# Minibinder mutations against bacterial Endonuclease V

Target, bacterial Endonuclease V: MSYKKNIPEEVHPWHLPPKEAIALQNKLSSQLRDEPLSLDSVSHIAGVDVSVKNDVSQAAVVVLTFPEMEVVEVRRAKRPTDYPYVPGLLTFREGPVLLEAFQQLEIIPDVYLFDGMGRIHPRKMGIGAHMGLWLQAPTIGVGKSHLTGSYDEPGPEKGDMSPLTYKGEQLGVVLRTRTNVKPVYVSAGHRMDLPSAIALVLACTPKYRLPTPIRAAHNAAGEY

Starting binder: MSEGSKRFLAQFASEQTRNDVRFLRKLRAKGALTEGARKLLEVLEVVDREARAYEKRTGKPKE

Folding the sequences together gives this model.
Amino acid sequence: MSYKKNIPEEVHPWHLPPKEAIALQNKLSSQLRDEPLSLDSVSHIAGVDVSVKNDVSQAAVVVLTFPEMEVVEVRRAKRPTDYPYVPGLLTFREGPVLLEAFQQLEIIPDVYLFDGMGRIHPRKMGIGAHMGLWLQAPTIGVGKSHLTGSYDEPGPEKGDMSPLTYKGEQLGVVLRTRTNVKPVYVSAGHRMDLPSAIALVLACTPKYRLPTPIRAAHNAAGEY
Amino acid sequence: MSEGSKRFLAQFASEQTRNDVRFLRKLRAKGALTEGARKLLEVLEVVDREARAYEKRTGKPKE
Repeated sequence: MSYKKNIPEEVHPWHLPPKEAIALQNKLSSQLRDEPLSLDSVSHIAGVDVSVKNDVSQAAVVVLTFPEMEVVEVRRAKRPTDYPYVPGLLTFREGPVLLEAFQQLEIIPDVYLFDGMGRIHPRKMGIGAHMGLWLQAPTIGVGKSHLTGSYDEPGPEKGDMSPLTYKGEQLGVVLRTRTNVKPVYVSAGHRMDLPSAIALVLACTPKYRLPTPIRAAHNAAGEY
Repeated sequence: MSEGSKRFLAQFASEQTRNDVRFLRKLRAKGALTEGARKLLEVLEVVDREARAYEKRTGKPKE
């Protein structure tokens, strides 16, 4: 894979103590871009997840056709888990192994869906947003549990949603993807806007709580 | 979908909404519309209809 075409050669070091990591997140957040992405411009969509077992992190990137959602590429990487879990600093734990998986891609996805936050994050730098800057690509975060922000519980039916706000700013939505099942936290990452993120997540979530690309990535990441 | 959720999405109505409706209708015509995509189409058709009604009343596209 040509690294000059897809992933910048140098962005920042990963081995940063938490205080420096937070400062870096604040600095990088100004680089995030709002861009619409229409459904008819998407041919390939990636799901992204990382699993940790016995101090080994495994990243998986699964590329699917859109809208058919047929798997066409699976890439994995493993690294020793060498950064502690700290809420809000997940990217510093998982970023290196994700980059190794992304470097293997032959099909360049039009958008990446991360199992993890986009801009719903104290510094707008959830793993989807942060990795979107490295990829210079459209990214979406789909979180499974509350990290930050305030919201009213959305209605119980598939498609119901409520805005999520933090310090007076709307960072995303809490979206009911499956009737009477716990909602998900949807936010733009990079080169993405919120309406496009919502539309893509709904289009990719036909049955289960989590989108098909993310479920595929979760299964692949769990196969050590 | 609740009326509150529809009103929230209507705030984002745009030319992209119309394009997405056209795309999803093409999938429906081919028998390729998944359940998630069907729910999305239902919502976007409402949003698009409301945006068009606004244009007719005001002569301006919805922002």

All structures and outcomes here are model predictions, and none has been checked by experiment.

## The loop at position 12 and neighboring helices

The first mutant carried F12W, in the binder loop between helices 1 and 2, where the phenylalanine rested against target P195. It ranked lower than the starting design, which remained the current lead. No reliable binding pose emerged. Aromatic rings stack well on proline, but the larger indole may have been hard to accommodate in this version of the interface.

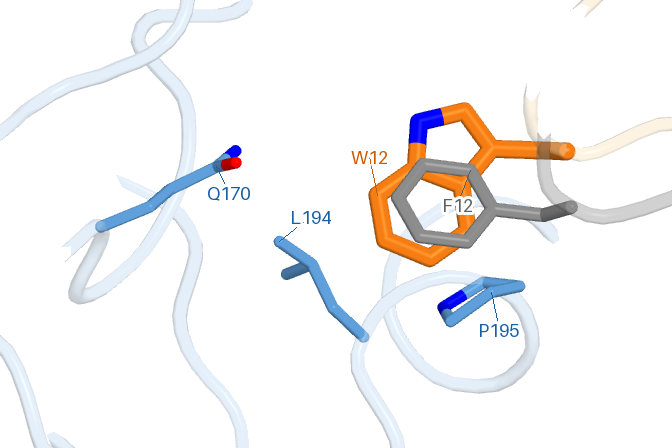
F12W near target Q170, L194 and P195, with the old side chain in gray, the new one in orange and target residues in blue. These views use one predicted model apiece and draw its polar contacts as dashes; the description keeps to bonds found in a majority of the models.

D20A shortened a helix 2 aspartate that lay against target L39 and hydrogen-bonded to its backbone. The modelled interface deteriorated sharply, and the binder could not be placed with confidence. Alanine has no side-chain hydrogen-bonding group, so the starting design may have relied on that polar anchor.

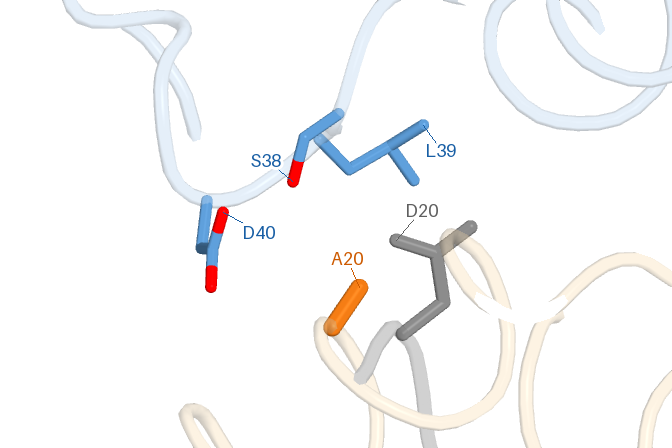
D20A beside target S38, L39 and D40.

The next mutant combined G36A and L40F in helix 3. Binder G36 only grazed target K158, L202, T205 and P206, while binder L40 sat against target A199 and L202. The calculation disfavored the pair and gave no dependable pose. Both mutations added bulk facing the target helix and could have crowded it, but their effects were not separated.

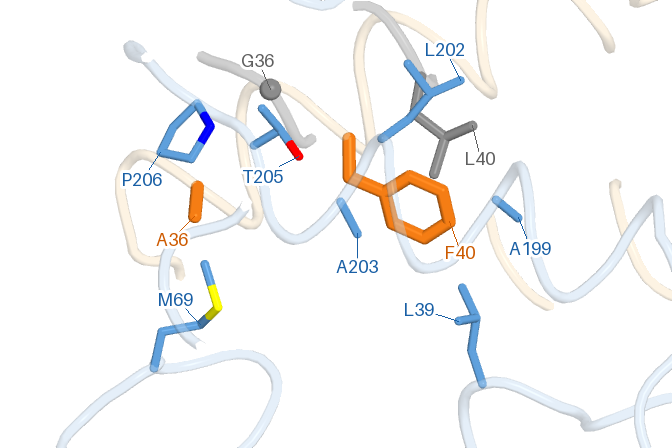
L40F and G36A, with target residues including A199, L202, A203, T205 and P206.

D20N replaced the binder aspartate that bonded to the target L39 backbone with its neutral amide counterpart. This mutant ranked lower than the current lead, though the drop was smaller than with alanine, and its pose was uncertain. Asparagine keeps the size and some hydrogen-bonding ability of aspartate, so it may have been a partial substitute for the carboxylate.

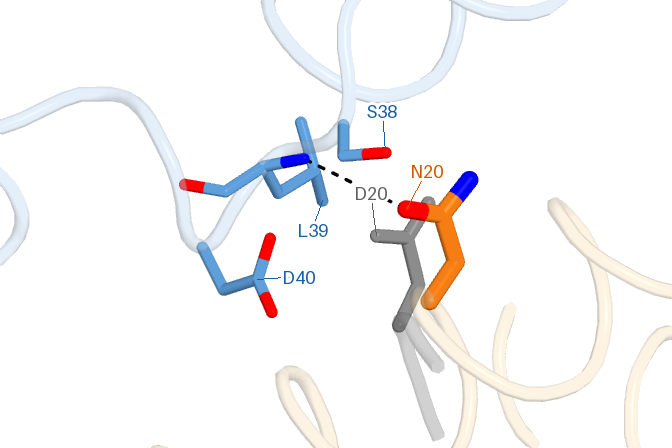
D20N beside target S38, L39 and D40.

## Along helices 2 and 3

R49A removed a long, positively charged side chain from binder helix 3, at a position with no persistent target contact. The modelled interface improved greatly, and the mutant became the current lead. The alanine made no lasting contact either, so the contacts did not explain the gain. An indirect effect through charge or alanine's strong helix preference was possible.

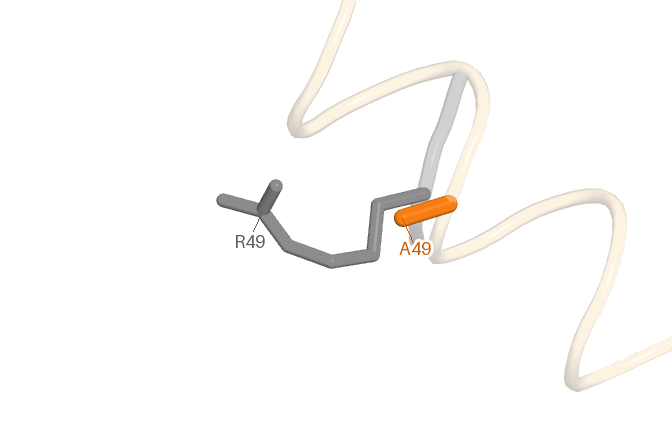
R49A, with no target residue close enough to be drawn.

On that background, D20A was paired with K26R in helix 2. Binder D20 still touched target L39 and bonded to its backbone, whereas binder K26 had no stable partner on the target. The double mutant ranked far higher, and both mutations were carried forward.

The pose shifted. Binder A20 had no steady contact, but R26 hydrogen-bonded to the backbone of target L39 and D40 and leaned on D40. Binder Q16 gave up its hydrogen bonds to target L37 and S196 and settled against target P195, while binder F23 lost contact with target D40. Binder F12 gained contact with target L194, and binder S5 bonded to target D160.

Arginine's guanidinium group can donate hydrogen bonds to neighboring backbone carbonyls, so R26 plausibly took over the anchoring of this target segment. That would explain why losing D20 was now tolerated. Neither mutation was tested alone on this background, however, so the gain belonged to the pair.

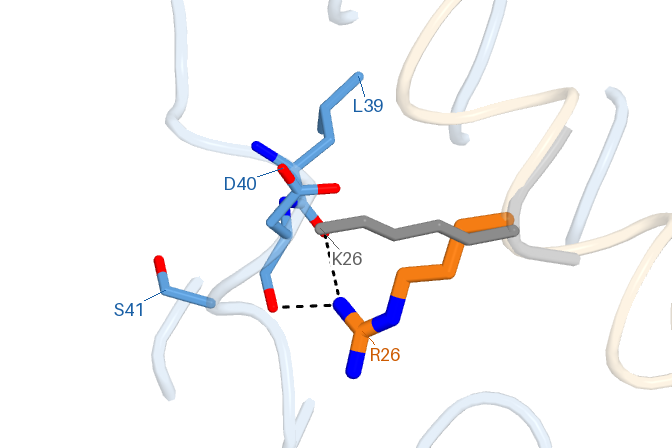
K26R near target L39, D40 and S41, with the old binder laid onto the new pose.

## The aromatic patch and its flanking contacts

F8L and A37R were introduced together. Binder F8, in helix 1, covered target M161, P163, Q170 and V173, and binder A37, in helix 3, touched target L202. The calculation strongly disfavored this mutant and could not settle on a pose. Leucine may have filled the broad, largely nonpolar patch less well, or the long, charged arginine may have fitted poorly against the target leucine. Either or both could have been responsible.

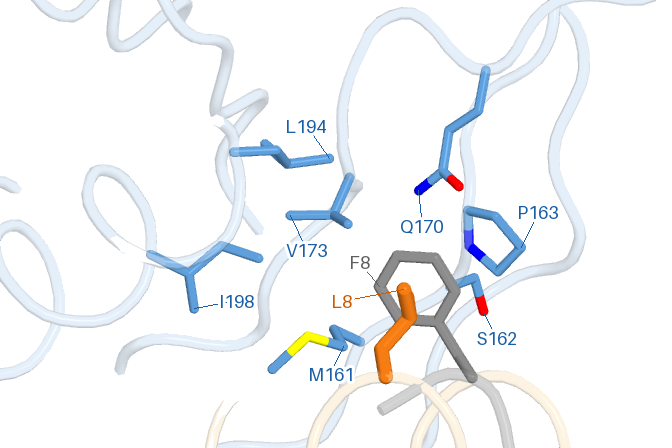
F8L among target residues including M161, P163, Q170 and V173.

F12W was then made in the current lead, where the binder phenylalanine touched both target L194 and P195. It ranked far lower, with no trustworthy pose. As in the starting design, the surrounding interface may not have adjusted to the larger ring.

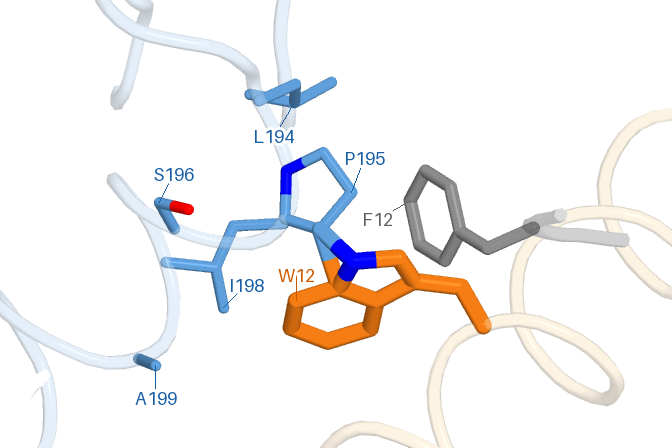
F12W near target L194, P195, I198 and A199.

Another mutant combined F12T with the reversion R26K. Binder F12 lay on target L194 and P195, and binder R26 held the backbone of target L39 and D40. The modelled interface deteriorated severely, leaving the binder's position unresolved. Threonine offers much less nonpolar surface than phenylalanine, and lysine lacks arginine's spread of hydrogen-bond donors. Two separate anchors may therefore have weakened at once, and the loss could not be assigned to either.

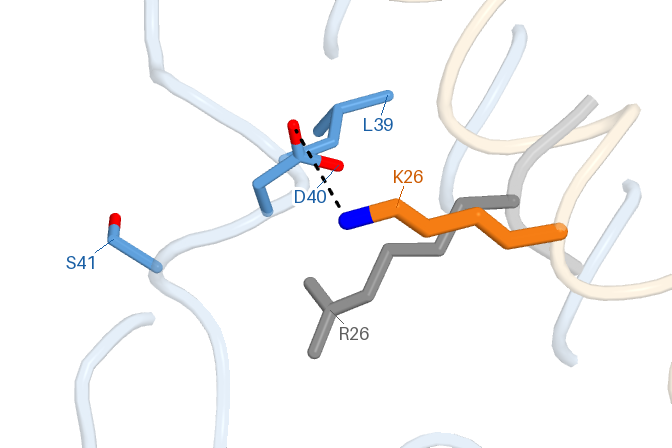
R26K beside target L39, D40 and S41.

## The helix 3 surface

A51N put a polar amide at a binder position that had no regular contact with the target. The mutant was favored by the calculation and became the current lead. N51 also had no steady contact, but the interface changed elsewhere. Binder N19 met target P36, binder A37 reached target A203, and binder R26 traded its packing against target D40 for packing against L39. The hydrogen bond from binder S5 to target D160 was lost, as was a salt bridge between binder E35 and target K158. A small readjustment of the binder was a possible cause, though the contacts did not show how position 51 would produce it.

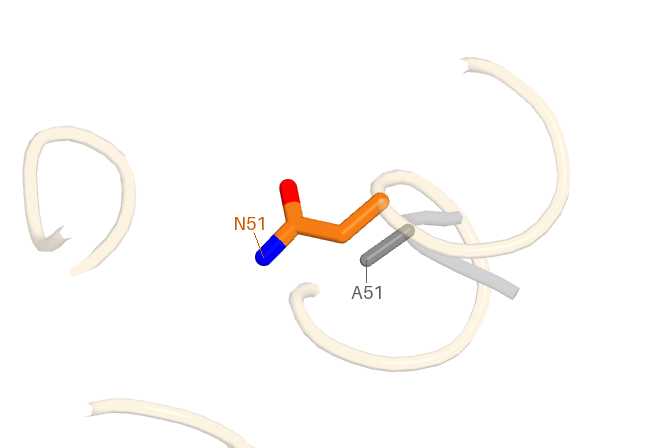
A51N, with no target residue within drawing range.

K39Y replaced a binder lysine that hydrogen-bonded to the backbone of target K158. The ranking was essentially unchanged, and the lysine was kept. The tyrosine lay against target K158 instead, while the bonds from binder S5 to target D160 and from binder E35 to target K158 returned. A ring can rest on the aliphatic part of a lysine, and these gains may have roughly offset the lost backbone bond.

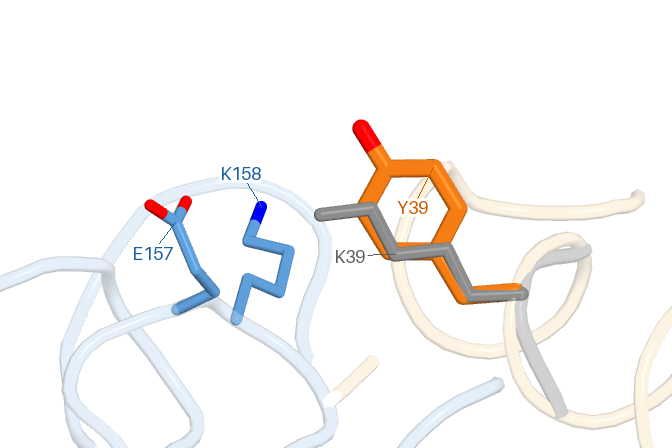
K39Y next to target E157 and K158.

## The N-terminal segment and adjoining contacts

F12W was tried on the background containing A51N, where binder F12 touched target L194, P195 and I198. This time it ranked about level with the current lead and was not adopted. The tryptophan kept target P195 and I198 but lost L194. Elsewhere, binder R22 formed a salt bridge with target D40, binder F23 reached target A203, and binder S5 bonded to target D160. Contacts were lost between binder N19 and target P36, binder L24 and target A199, and binder R26 and target L39. This background apparently could rearrange around the indole, though without a net gain.

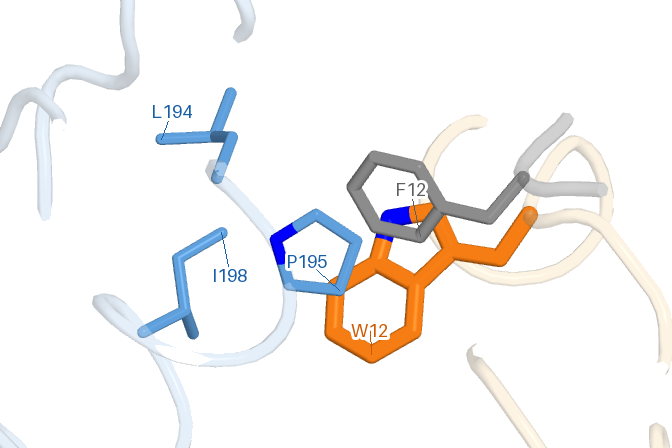
F12W against target L194, P195 and I198.

Q11M changed a glutamine in binder helix 1 that only brushed target Q170. The calculation was indifferent to it, and the current lead stood. Methionine made no sustained contact, suggesting that this peripheral position offered little for a nonpolar side chain to cover.

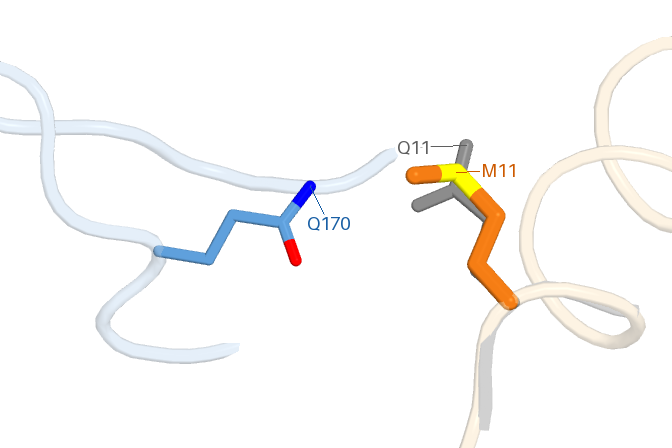
Q11M near target Q170.

F8W enlarged the binder ring that rested on target M161, P163 and V173. The modelled interface neither improved nor deteriorated appreciably, so phenylalanine stayed. The tryptophan kept those contacts, extended to target Q170, L194 and I198, and hydrogen-bonded to Q170. Binder F12, however, lost its contact with target I198. The two rings seemed to share one hydrophobic surface, so part of the new coverage may simply have passed from one to the other.

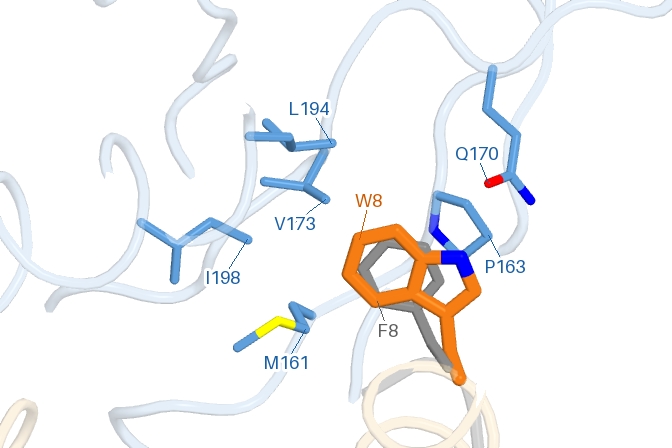
F8W with target M161, P163, Q170, V173, L194 and I198.

F12K put a flexible, charged side chain in place of the binder ring on target L194, P195 and I198. It was expected to reduce affinity substantially. The binder adopted a different pose, in which K12 had no steady target contact. Burying an unpaired charge against nonpolar residues is costly, which probably made the previous arrangement unfavorable.

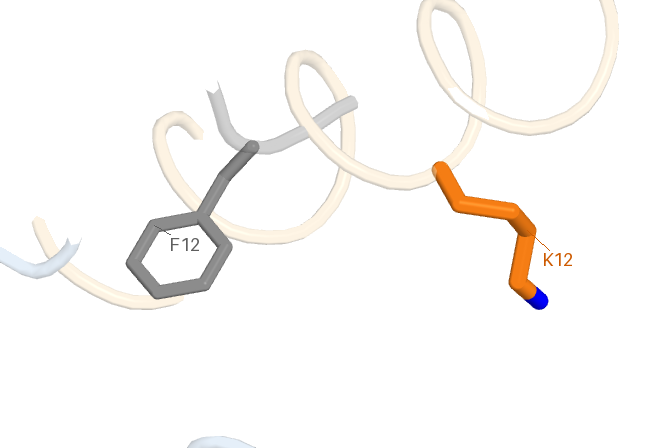
F12K, with the old binder laid onto the new pose and no target residue near enough to be drawn.

S2H was combined with G36W. Binder S2 hydrogen-bonded to target D160 through its backbone, and binder G36 made only glancing contact with target K158 and L202. The mutant ranked far lower and yielded no convincing pose. A backbone bond can often survive a side-chain change, which made crowding by tryptophan the more natural suspect, but S2H could not be excluded.

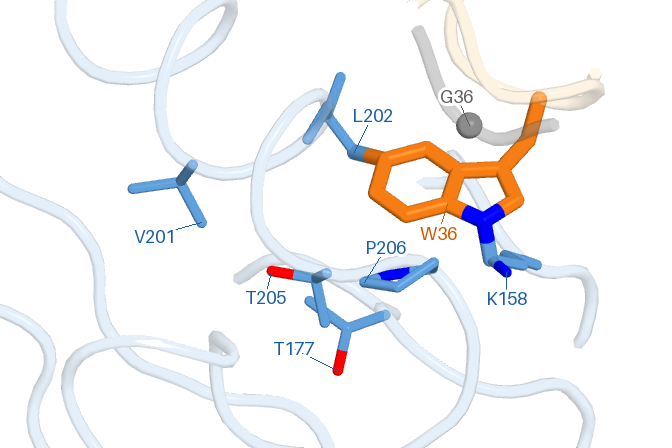
G36W near target residues including K158, L202, T205 and P206.

## The whole interface

The best design carried D20A, K26R, R49A and A51N. It ranked far higher than the starting binder, and its interface was predicted with confidence.

Final binder: MSEGSKRFLAQFASEQTRNAVRFLRRLRAKGALTEGARKLLEVLEVVDAENRAYEKRTGKPKE

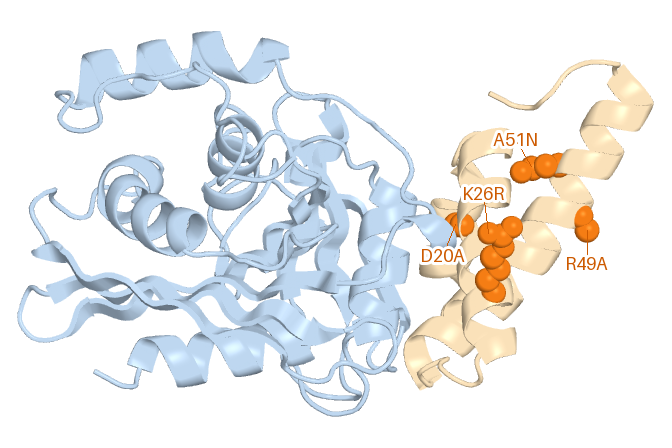
The final complex, with the target in pale blue, the binder in pale orange and side chains that differ from the start as orange spheres.

The predictions favored aromatic side chains at binder position 8, over target M161, P163 and V173, and at position 12, over target L194, P195 and I198. Phenylalanine sufficed at both. Tryptophan was at best neutral, and lysine at 12 was strongly disfavored.

Around target L39 and D40, the calculation appeared to favor a polar anchor. D20 supplied it at first, and replacing that residue was disfavored when done alone. The best design paired A20 with R26, which lay against target L39 and formed a salt bridge with target D40. Nearby, binder F23, L24 and L27 covered nonpolar surface that included target F66, P67, A199 and L200, although these binder positions were never varied.

Against the target helix around L202, the predictions favored keeping binder G36 and A37 small and position 40 a leucine. Added bulk there was disfavored, though it was only tested in double mutants. Mutations at binder positions 11 and 39 made little difference, whereas A49 and N51 were favored without any steady target contact of their own.